The target was a KTSC domain-containing protein from Erythrobacteraceae, modelled with this sequence: MLRATFSSSAISSASYNPVTGGLHIVFTSGRGYDFCGVPEAVWRGLCSAGSTGTFYNEVIRDHYQC

The starting binder was an antibody Fv: VH: QVQLQESGPGLVKPSETLSLTCTVSGGSINSPAYFSGWIRQPPGKGLEWIGSIYYNGSTKYNPSLKSRVTISVDTSKNQFSLKMNSMTAADTAVYYCARREIIPGTGGGRGGLGGYQYWGQGTLVTVSS VL: QSALTQPPSVSGAPGQRVAISCTGSSANIGDSYSFHWYQQLPRTAPKLLIYGNDKRPSGVPDRFSGSQSGTSASLVITGLQPEDEADYFCQSYDDSLRANVFGTGTKVTVL

Here is the predicted structure of the unmutated complex.
């Protein structure tokens, strides 16, 4: 299980299981959401994005629903 | 080197459906690292995003066009396509296919979703009787 | 219709500095801002010039630079060259519209 924290105004933290592709995102609101089948390249993009919230909205949101 | 080529008719009658195809070479459209999309430009005017498609078939569309637009992929032909119904003279434009990459950061956190780095040459579509 | 406003034109003499602004409204831009910039020569496809606010693709001269502050972005061209005469467009994702938006475009004229 890989974990990251962010200085984003939208996303507080995330955890990723590279074996299953499971991704959990905790938003600054305190709510958590699960995503499924997430490629590791997408996890790496999220962790290294200059704009974490924009990356989430363009790449992850609505694309990896369980 | 990734290259994109639009194909389709240059003339469409009012009320008919535009159908364009973008053929990708030098890379696969079945890749979670890329988004593919369509952008148009009326003569002498600015760029308008039409929509995009992800490798898994998920789409996003410009809300002003969403009721008339369908974007699809054909992974067996390495192509993605645009259909736009109910064409009018206001839809006359150069239509571009384009692709952008998810850039995983290295050594400095310089990743994220890149801009549209790959463009087709564009195809003029005229809507005229 | 665009949610990103650019000046219609800017001009400068060779060797000078020009700046192009790109302004979104706070209501139309998400809480994360990532701007991209494109150069378009006449009758050609746009070319990616800057991505992720400030990064240059390979082959783009370092006299082009980008920056972002709040809901606004800026493209700066230093050492202006005749070949820089072109149209320039910014682009970002607007979370409230759930759409990619391009700026209104700026024509750069080299005097």
């Amino acid at each position: 299980m890989l974990r990251a924290t962010f200085s984003s105004s939208a996303i507080s933290s995330a955890s990723y299981n590279p074996v299953t592709g499971g991704l959990h995102i905790v938003f600054t609101s305190g709510r958590g959401y699960d995503f499924c089948g997430v490629p590791e390249a997408v996890w790496r993009g999220l962790c290294s994005a200059g704009s974490t919230g924009t990356f989430y909205n363009e790449v992850i949101r609505d694309h990896y629903q369980c | 080197q990734v290259q994109l080529q639009e194909s389709g008719p240059g003339l469409v009658k009012p009320s008919e459906t535009l159908s364009l195809t973008c053929t990708v070479s030098g890379g696969s459209i079945n890749s979670p690292a890329y988004f593919s999309g369509w952008i148009r430009q009326p003569p002498g005017k600015g760029l308008e995003w039409i929509g995009s498609i992800y490798y898994n078939g998920s789409t996003k569309y410009n809300p002003s066009l969403k009721s008339r637009v369908t974007i699809s992929v054909d992974t067996s032909k390495n192509q993605f396509s645009l259909k736009m119904n109910s064409m009018t003279a206001a839809d006359t434009a150069v239509y571009y296919c384009a692709r952008r990459e998810i850039i995983p950061g290295t050594g400095g956190g310089r990743g994220g979703l890149g801009g549209y780095q790959y463009w087709g040459q564009g195809t003029l579509v005229t809507v005229s009787s | 219709q665009s949610a990103l406003t650019q000046p219609p034109s800017v001009s400068g003499a060779p060797g000078q500095r020009v700046a192009i602004s790109c302004t979104g409204s706070s209501a139309n831009i998400g809480d994360s801002y990532s701007f991209h910039w494109y150069q378009q020569l006449p009758r050609t496809a746009p070319k990616l010039l800057i991505y992720g606010n400030d990064k240059r693709p390979s082959g783009v001269p370092d006299r082009f630079s980008g920056s972002q502050s709040g809901t606004s972005a800026s493209l700066v061209i230093t050492g202006l060259q005749p070949e820089d005469e072109a149209d320039y467009f910014c682009q970002s994702y607007d979370d409230s519209l759930r759409a990619n938006v391009f700026g209104t475009g700026t024509k750069v004229t080299v005097l």

Numbering is sequential along each chain. Binder residues carry the prefix VH or VL, and unprefixed residues are the target's. The site comprised helical residues from A41 to S48 and T54 to V59, with loop residues including P39, G50 and R61 to Y64. All structures and effects on binding were computational predictions, not measurements.

## Step 1: VL Y33N

VL Y33N was predicted to be tolerated, without displacing the starting design as the parent, the best design so far. Neither tyrosine nor asparagine at this CDR-L1 position made lasting contact with the target.

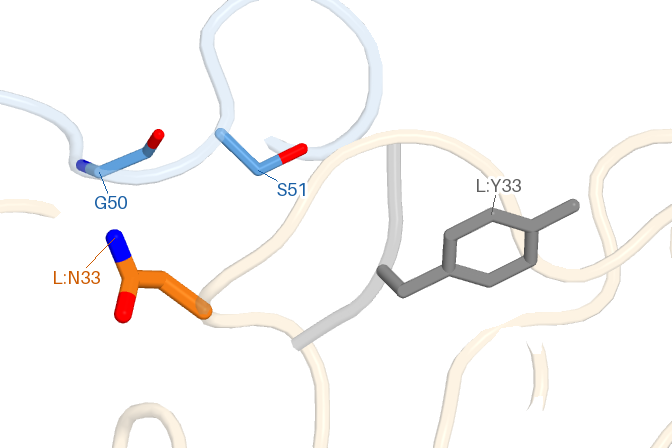
VL Y33N near G50 and S51, with the old binder overlaid on the new pose (old side chain gray, new orange, target residues blue). Here and below, any dashes link polar atoms that lie close in one sampled model; a bond that most other predictions lack is treated as absent in the text.

## Step 2: VH F35W+Y54M

VH F35W+Y54M left predicted binding about level, and the parent stayed. In CDR-H1, tryptophan lay against V59 and H63 as phenylalanine had. In CDR-H2, methionine preserved packing with H63 and Y64 but not the hydrogen bond to Y64, and VH N56 lost its bond to the H63 backbone.

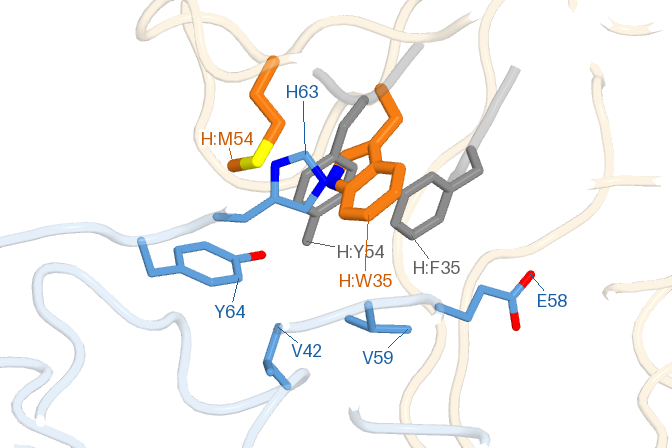
VH F35W+Y54M with V59, H63 and Y64.

## Step 3: VH P104Y

Predicted affinity rose sharply with VH P104Y, which became the parent. The CDR-H3 proline had only grazed R44 and S48, whereas tyrosine rested on A41, R44 and G45. The small alanine and glycine probably left room for a broad ring against the helix.

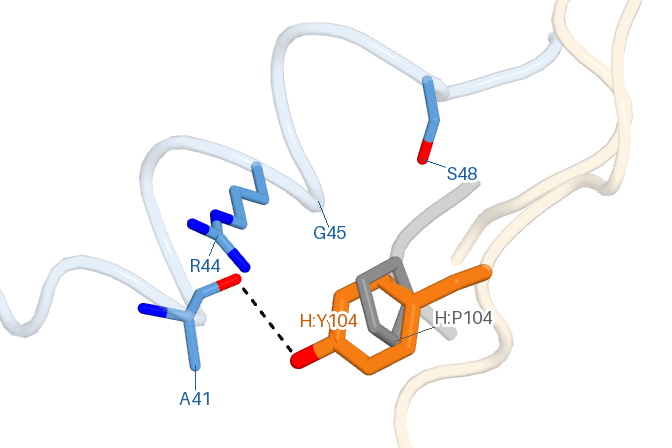
VH P104Y with A41, R44, G45 and S48.

## Step 4: VH G111L + VL D95S

VH G111L + VL D95S was predicted to be severely damaging and was discarded. The CDR-H3 glycine had formed backbone hydrogen bonds with S48 and G50, which leucine merely brushed. In CDR-L3, serine engaged N57 and R61 more closely than aspartate had. The lost backbone pairing may have mattered, but neither substitution was isolated.

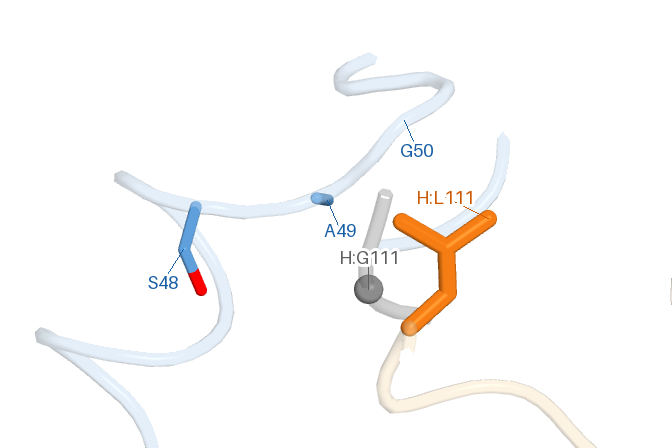
VH G111L with S48, A49 and G50.

## Step 5: VH A33L + VL S34N

Predicted binding was stronger with VH A33L + VL S34N, and both were carried forward. The CDR-L1 serine had scarcely reached T54, while the longer asparagine packed there and hydrogen-bonded to E58, a suitable acceptor for its amide. The CDR-H1 leucine just reached A41, and VH Y55 gained a hydrogen bond to Y64. Either substitution could have contributed.

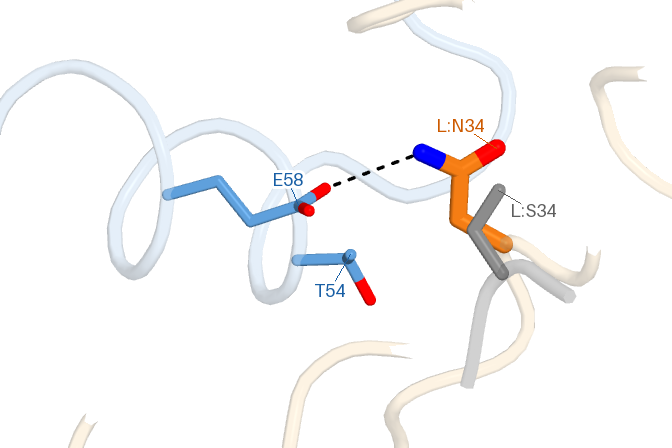
VL S34N with T54 and E58.

## Step 6: VH P32I + VL N34Y

With VH P32I + VL N34Y, predicted affinity fell steeply, so the parent stayed. Isoleucine retained the CDR-H1 contact with P39. The bulky tyrosine exchanged the E58 hydrogen bond for bonds to the G50 and S51 backbone, while VH Y104 shifted from A41 and R44 toward V42 and F55. The new contacts apparently did not compensate.

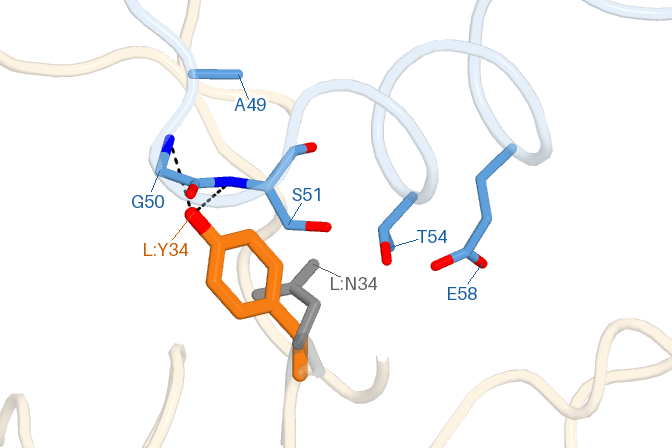
VL N34Y with G50, S51, T54 and E58.

## Step 7: VH G105T + VL Y93T

VH G105T + VL Y93T gave much weaker predicted binding and was dropped. In CDR-L3, threonine hydrogen-bonded to E58 but no longer covered N57 as the ring had. The CDR-H3 threonine lost glycine's faint contact with S48, and neighbouring VH Y104 lost contacts with A41 and R44. Either loop could have been responsible.

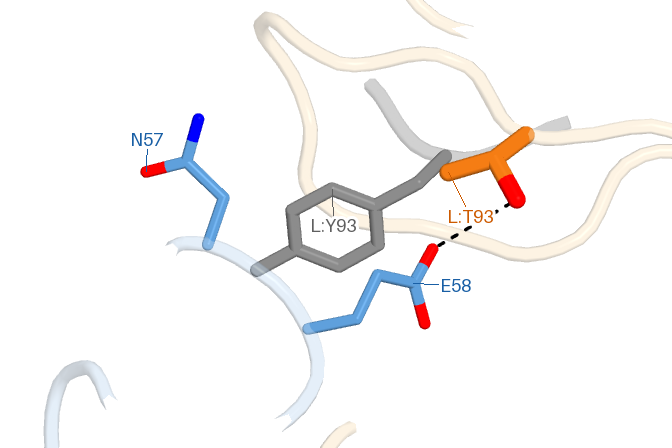
VL Y93T with N57 and E58.

## Step 8: VL N34K

VL N34K was predicted to be highly damaging and was not kept. Although opposite in charge to E58, lysine found no stable partner, forfeiting asparagine's contacts with T54 and E58. Side-chain fit seemed to matter more here than charge.

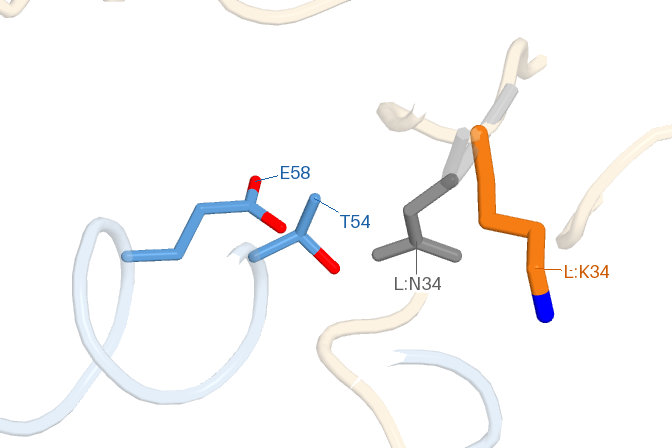
VL N34K with T54 and E58.

## Step 9: VH Y104F+R110G

VH Y104F+R110G was predicted to be advantageous and became the parent. Phenylalanine gave up the hydrogen bond to the A41 backbone but packed against A41, R44 and G45, suggesting that the ring sufficed. Glycine preserved arginine's backbone bond to S48, and VH G105 gained one to the same residue. The two contributions were not separated.

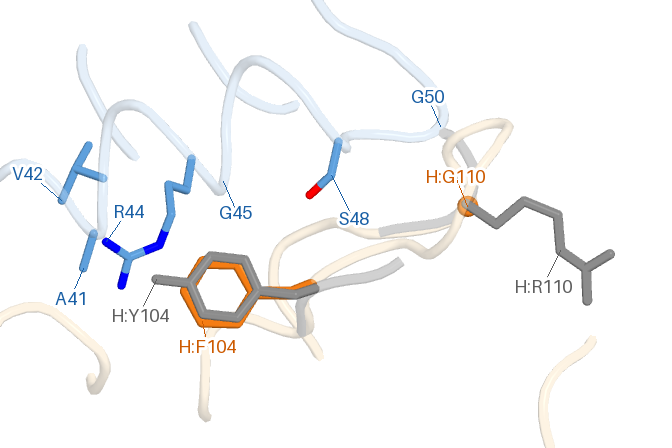
VH Y104F+R110G with A41, R44, G45 and S48.

## Step 10: VH Y54F + VL D95S

Predicted affinity fell with VH Y54F + VL D95S, leaving the parent in place. Packing survived at both positions, but phenylalanine could not hydrogen-bond to Y64, and neutral serine lost the salt bridge that aspartate made with R61 in this parent. VH Y55 also lost its bond to Y64.

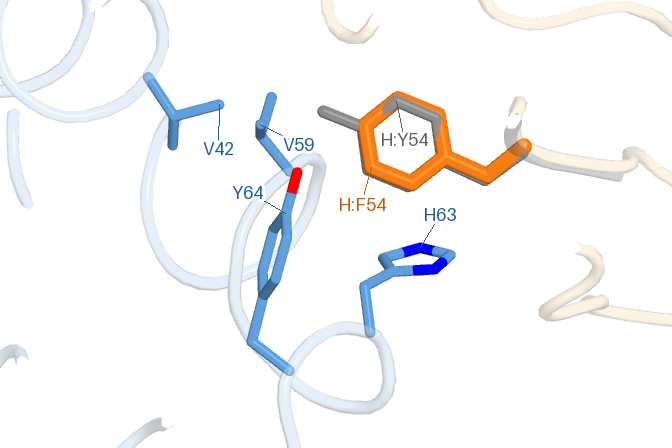
VH Y54F with H63 and Y64.

## Step 11: VH G109F

VH G109F was predicted to be neutral and was not adopted. Glycine had skimmed S48 and A49, and phenylalanine skimmed only S48, so this CDR-H3 position appeared to offer a ring little surface.

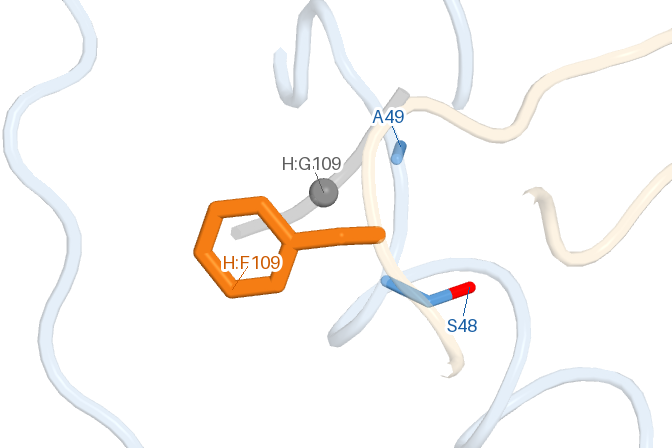
VH G109F with S48 and A49.

## Step 12: VH Y55L

VH Y55L weakened predicted binding and was set aside. The CDR-H2 tyrosine had both packed against Y64 and hydrogen-bonded to it. Leucine, shorter and without a hydroxyl, held no persistent contact, which probably explained the decline.

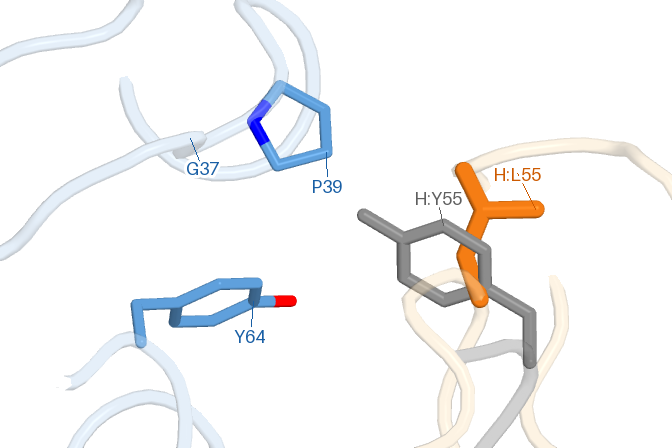
VH Y55L with G37, P39 and Y64.

## Step 13: VH N56D+I102R

Predicted binding was far weaker for VH N56D+I102R, which was rejected. The CDR-H2 asparagine had bonded to the H63 backbone, and the CDR-H3 isoleucine had covered F55 and V59. The variant could not be placed reliably, so its contacts were unknown. A charge on that hydrophobic patch was one plausible cause.

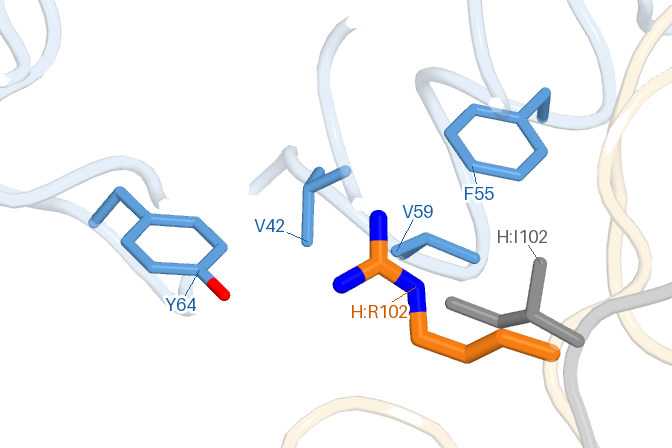
VH I102R overlaid on the parent's pose, with V42, F55, V59 and Y64.

## Step 14: VH G111F + VL D95S

VH G111F + VL D95S was predicted to be damaging, and the parent stayed. Like leucine earlier, phenylalanine lost the backbone bonds to S48 and G50, and VH F104 lost its packing with A41 and R44. The loop may have needed glycine's flexibility, although serine also removed the R61 salt bridge.

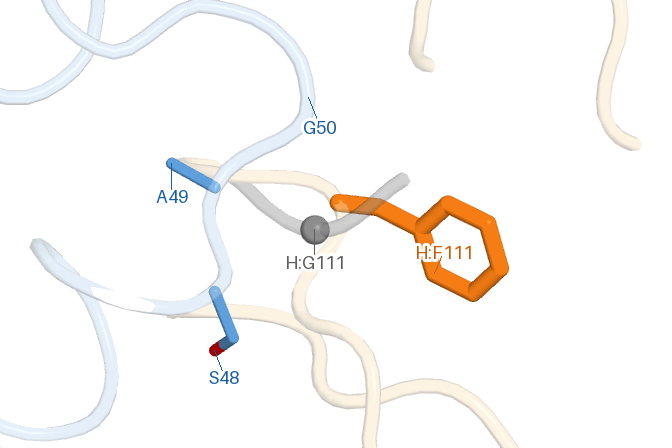
VH G111F with S48, A49 and G50.

## Step 15: VL Y93I

VL Y93I caused a large fall in predicted affinity and was discarded. Tyrosine had spanned N57 and E58, whereas isoleucine hardly reached E58, and VH contacts with N57, V59 and Y64 were lost too. As with threonine, a short branched side chain seemed a poor replacement for the ring.

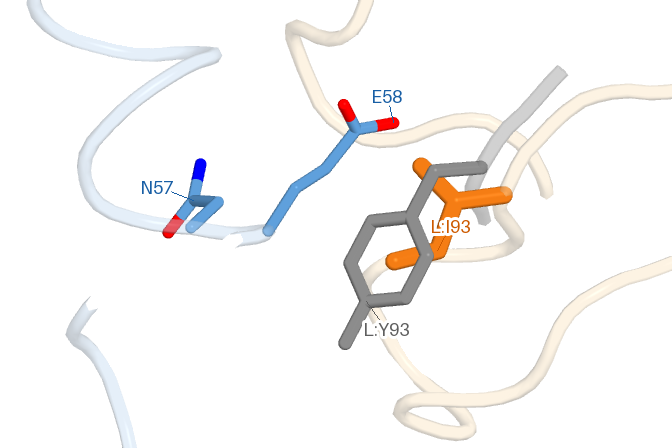
VL Y93I with N57 and E58.

## Step 16: VH G105F

Predicted binding was weaker with VH G105F, so glycine was retained. Its backbone hydrogen bond to S48 gave way to a glancing contact, and VH G111 also lost its bond to S48. Added bulk probably disturbed the seating of CDR-H3.

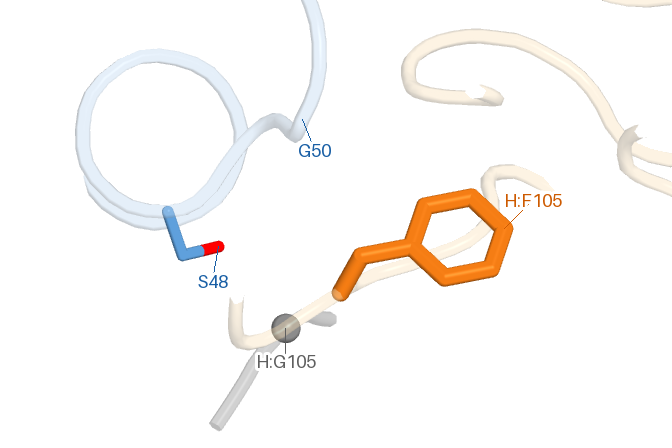
VH G105F with S48 and G50.

## Step 17: VH K60H+G110Q

VH K60H+G110Q lowered predicted affinity and was not kept. In CDR-H2, histidine still packed with H63, but replaced lysine's D62 salt bridge with a hydrogen bond and missed the N57 backbone. Glutamine lost the S48 backbone bond that both arginine and glycine had made. Either loss could have counted.

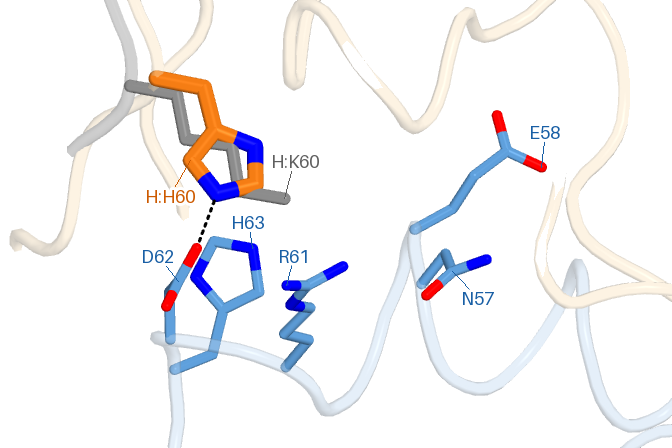
VH K60H with N57, D62 and H63.

## Step 18: VH Y54T

VH Y54T was predicted to be tolerated but did not replace the parent. Threonine kept contact with H63 and gave up Y64. New packing of VH Y55 against P39, and bonds from VH K60 to the E58 and R61 backbone, may have compensated.

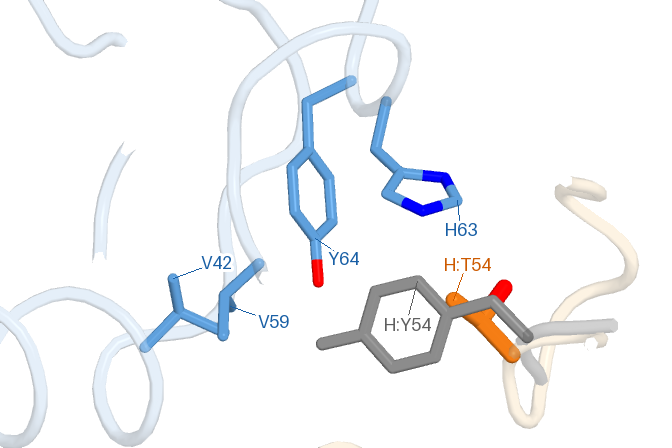
VH Y54T with H63 and Y64.

## Final design and target preferences

The best design came from step 9 and had much stronger predicted binding than the start. It carried VH A33L+P104F+R110G and VL S34N: VH: QVQLQESGPGLVKPSETLSLTCTVSGGSINSPLYFSGWIRQPPGKGLEWIGSIYYNGSTKYNPSLKSRVTISVDTSKNQFSLKMNSMTAADTAVYYCARREIIFGTGGGGGGLGGYQYWGQGTLVTVSS VL: QSALTQPPSVSGAPGQRVAISCTGSSANIGDSYNFHWYQQLPRTAPKLLIYGNDKRPSGVPDRFSGSQSGTSASLVITGLQPEDEADYFCQSYDDSLRANVFGTGTKVTVL

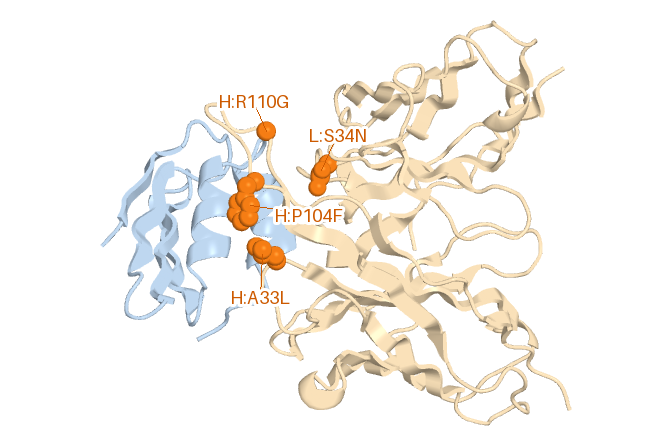
The final complex, with the target pale blue, the binder pale orange and side chains differing from the start as orange spheres.

The predictions most clearly favored an aromatic ring at VH 104, against A41, R44 and G45. They also favored tyrosine at VL 93 across N57 and E58, asparagine at VL 34 bonded to E58, and tyrosine at VH 55 beside Y64. Glycine was preferred at VH 105, where the backbone bonded to S48.

Paired substitutions gave less certain support for glycine at VH 111, a hydrophobic residue at VH 102 over F55 and V59, and salt bridges from VH K60 to D62 and VL D95 to R61. VL 33, VH 54 and VH 109 each accepted a substitution without gain. The predictions argued against bulk at VH 105 or 111, lysine or tyrosine at VL 34, smaller aliphatic residues at VL 93 or VH 55, and probably charge over F55 and V59.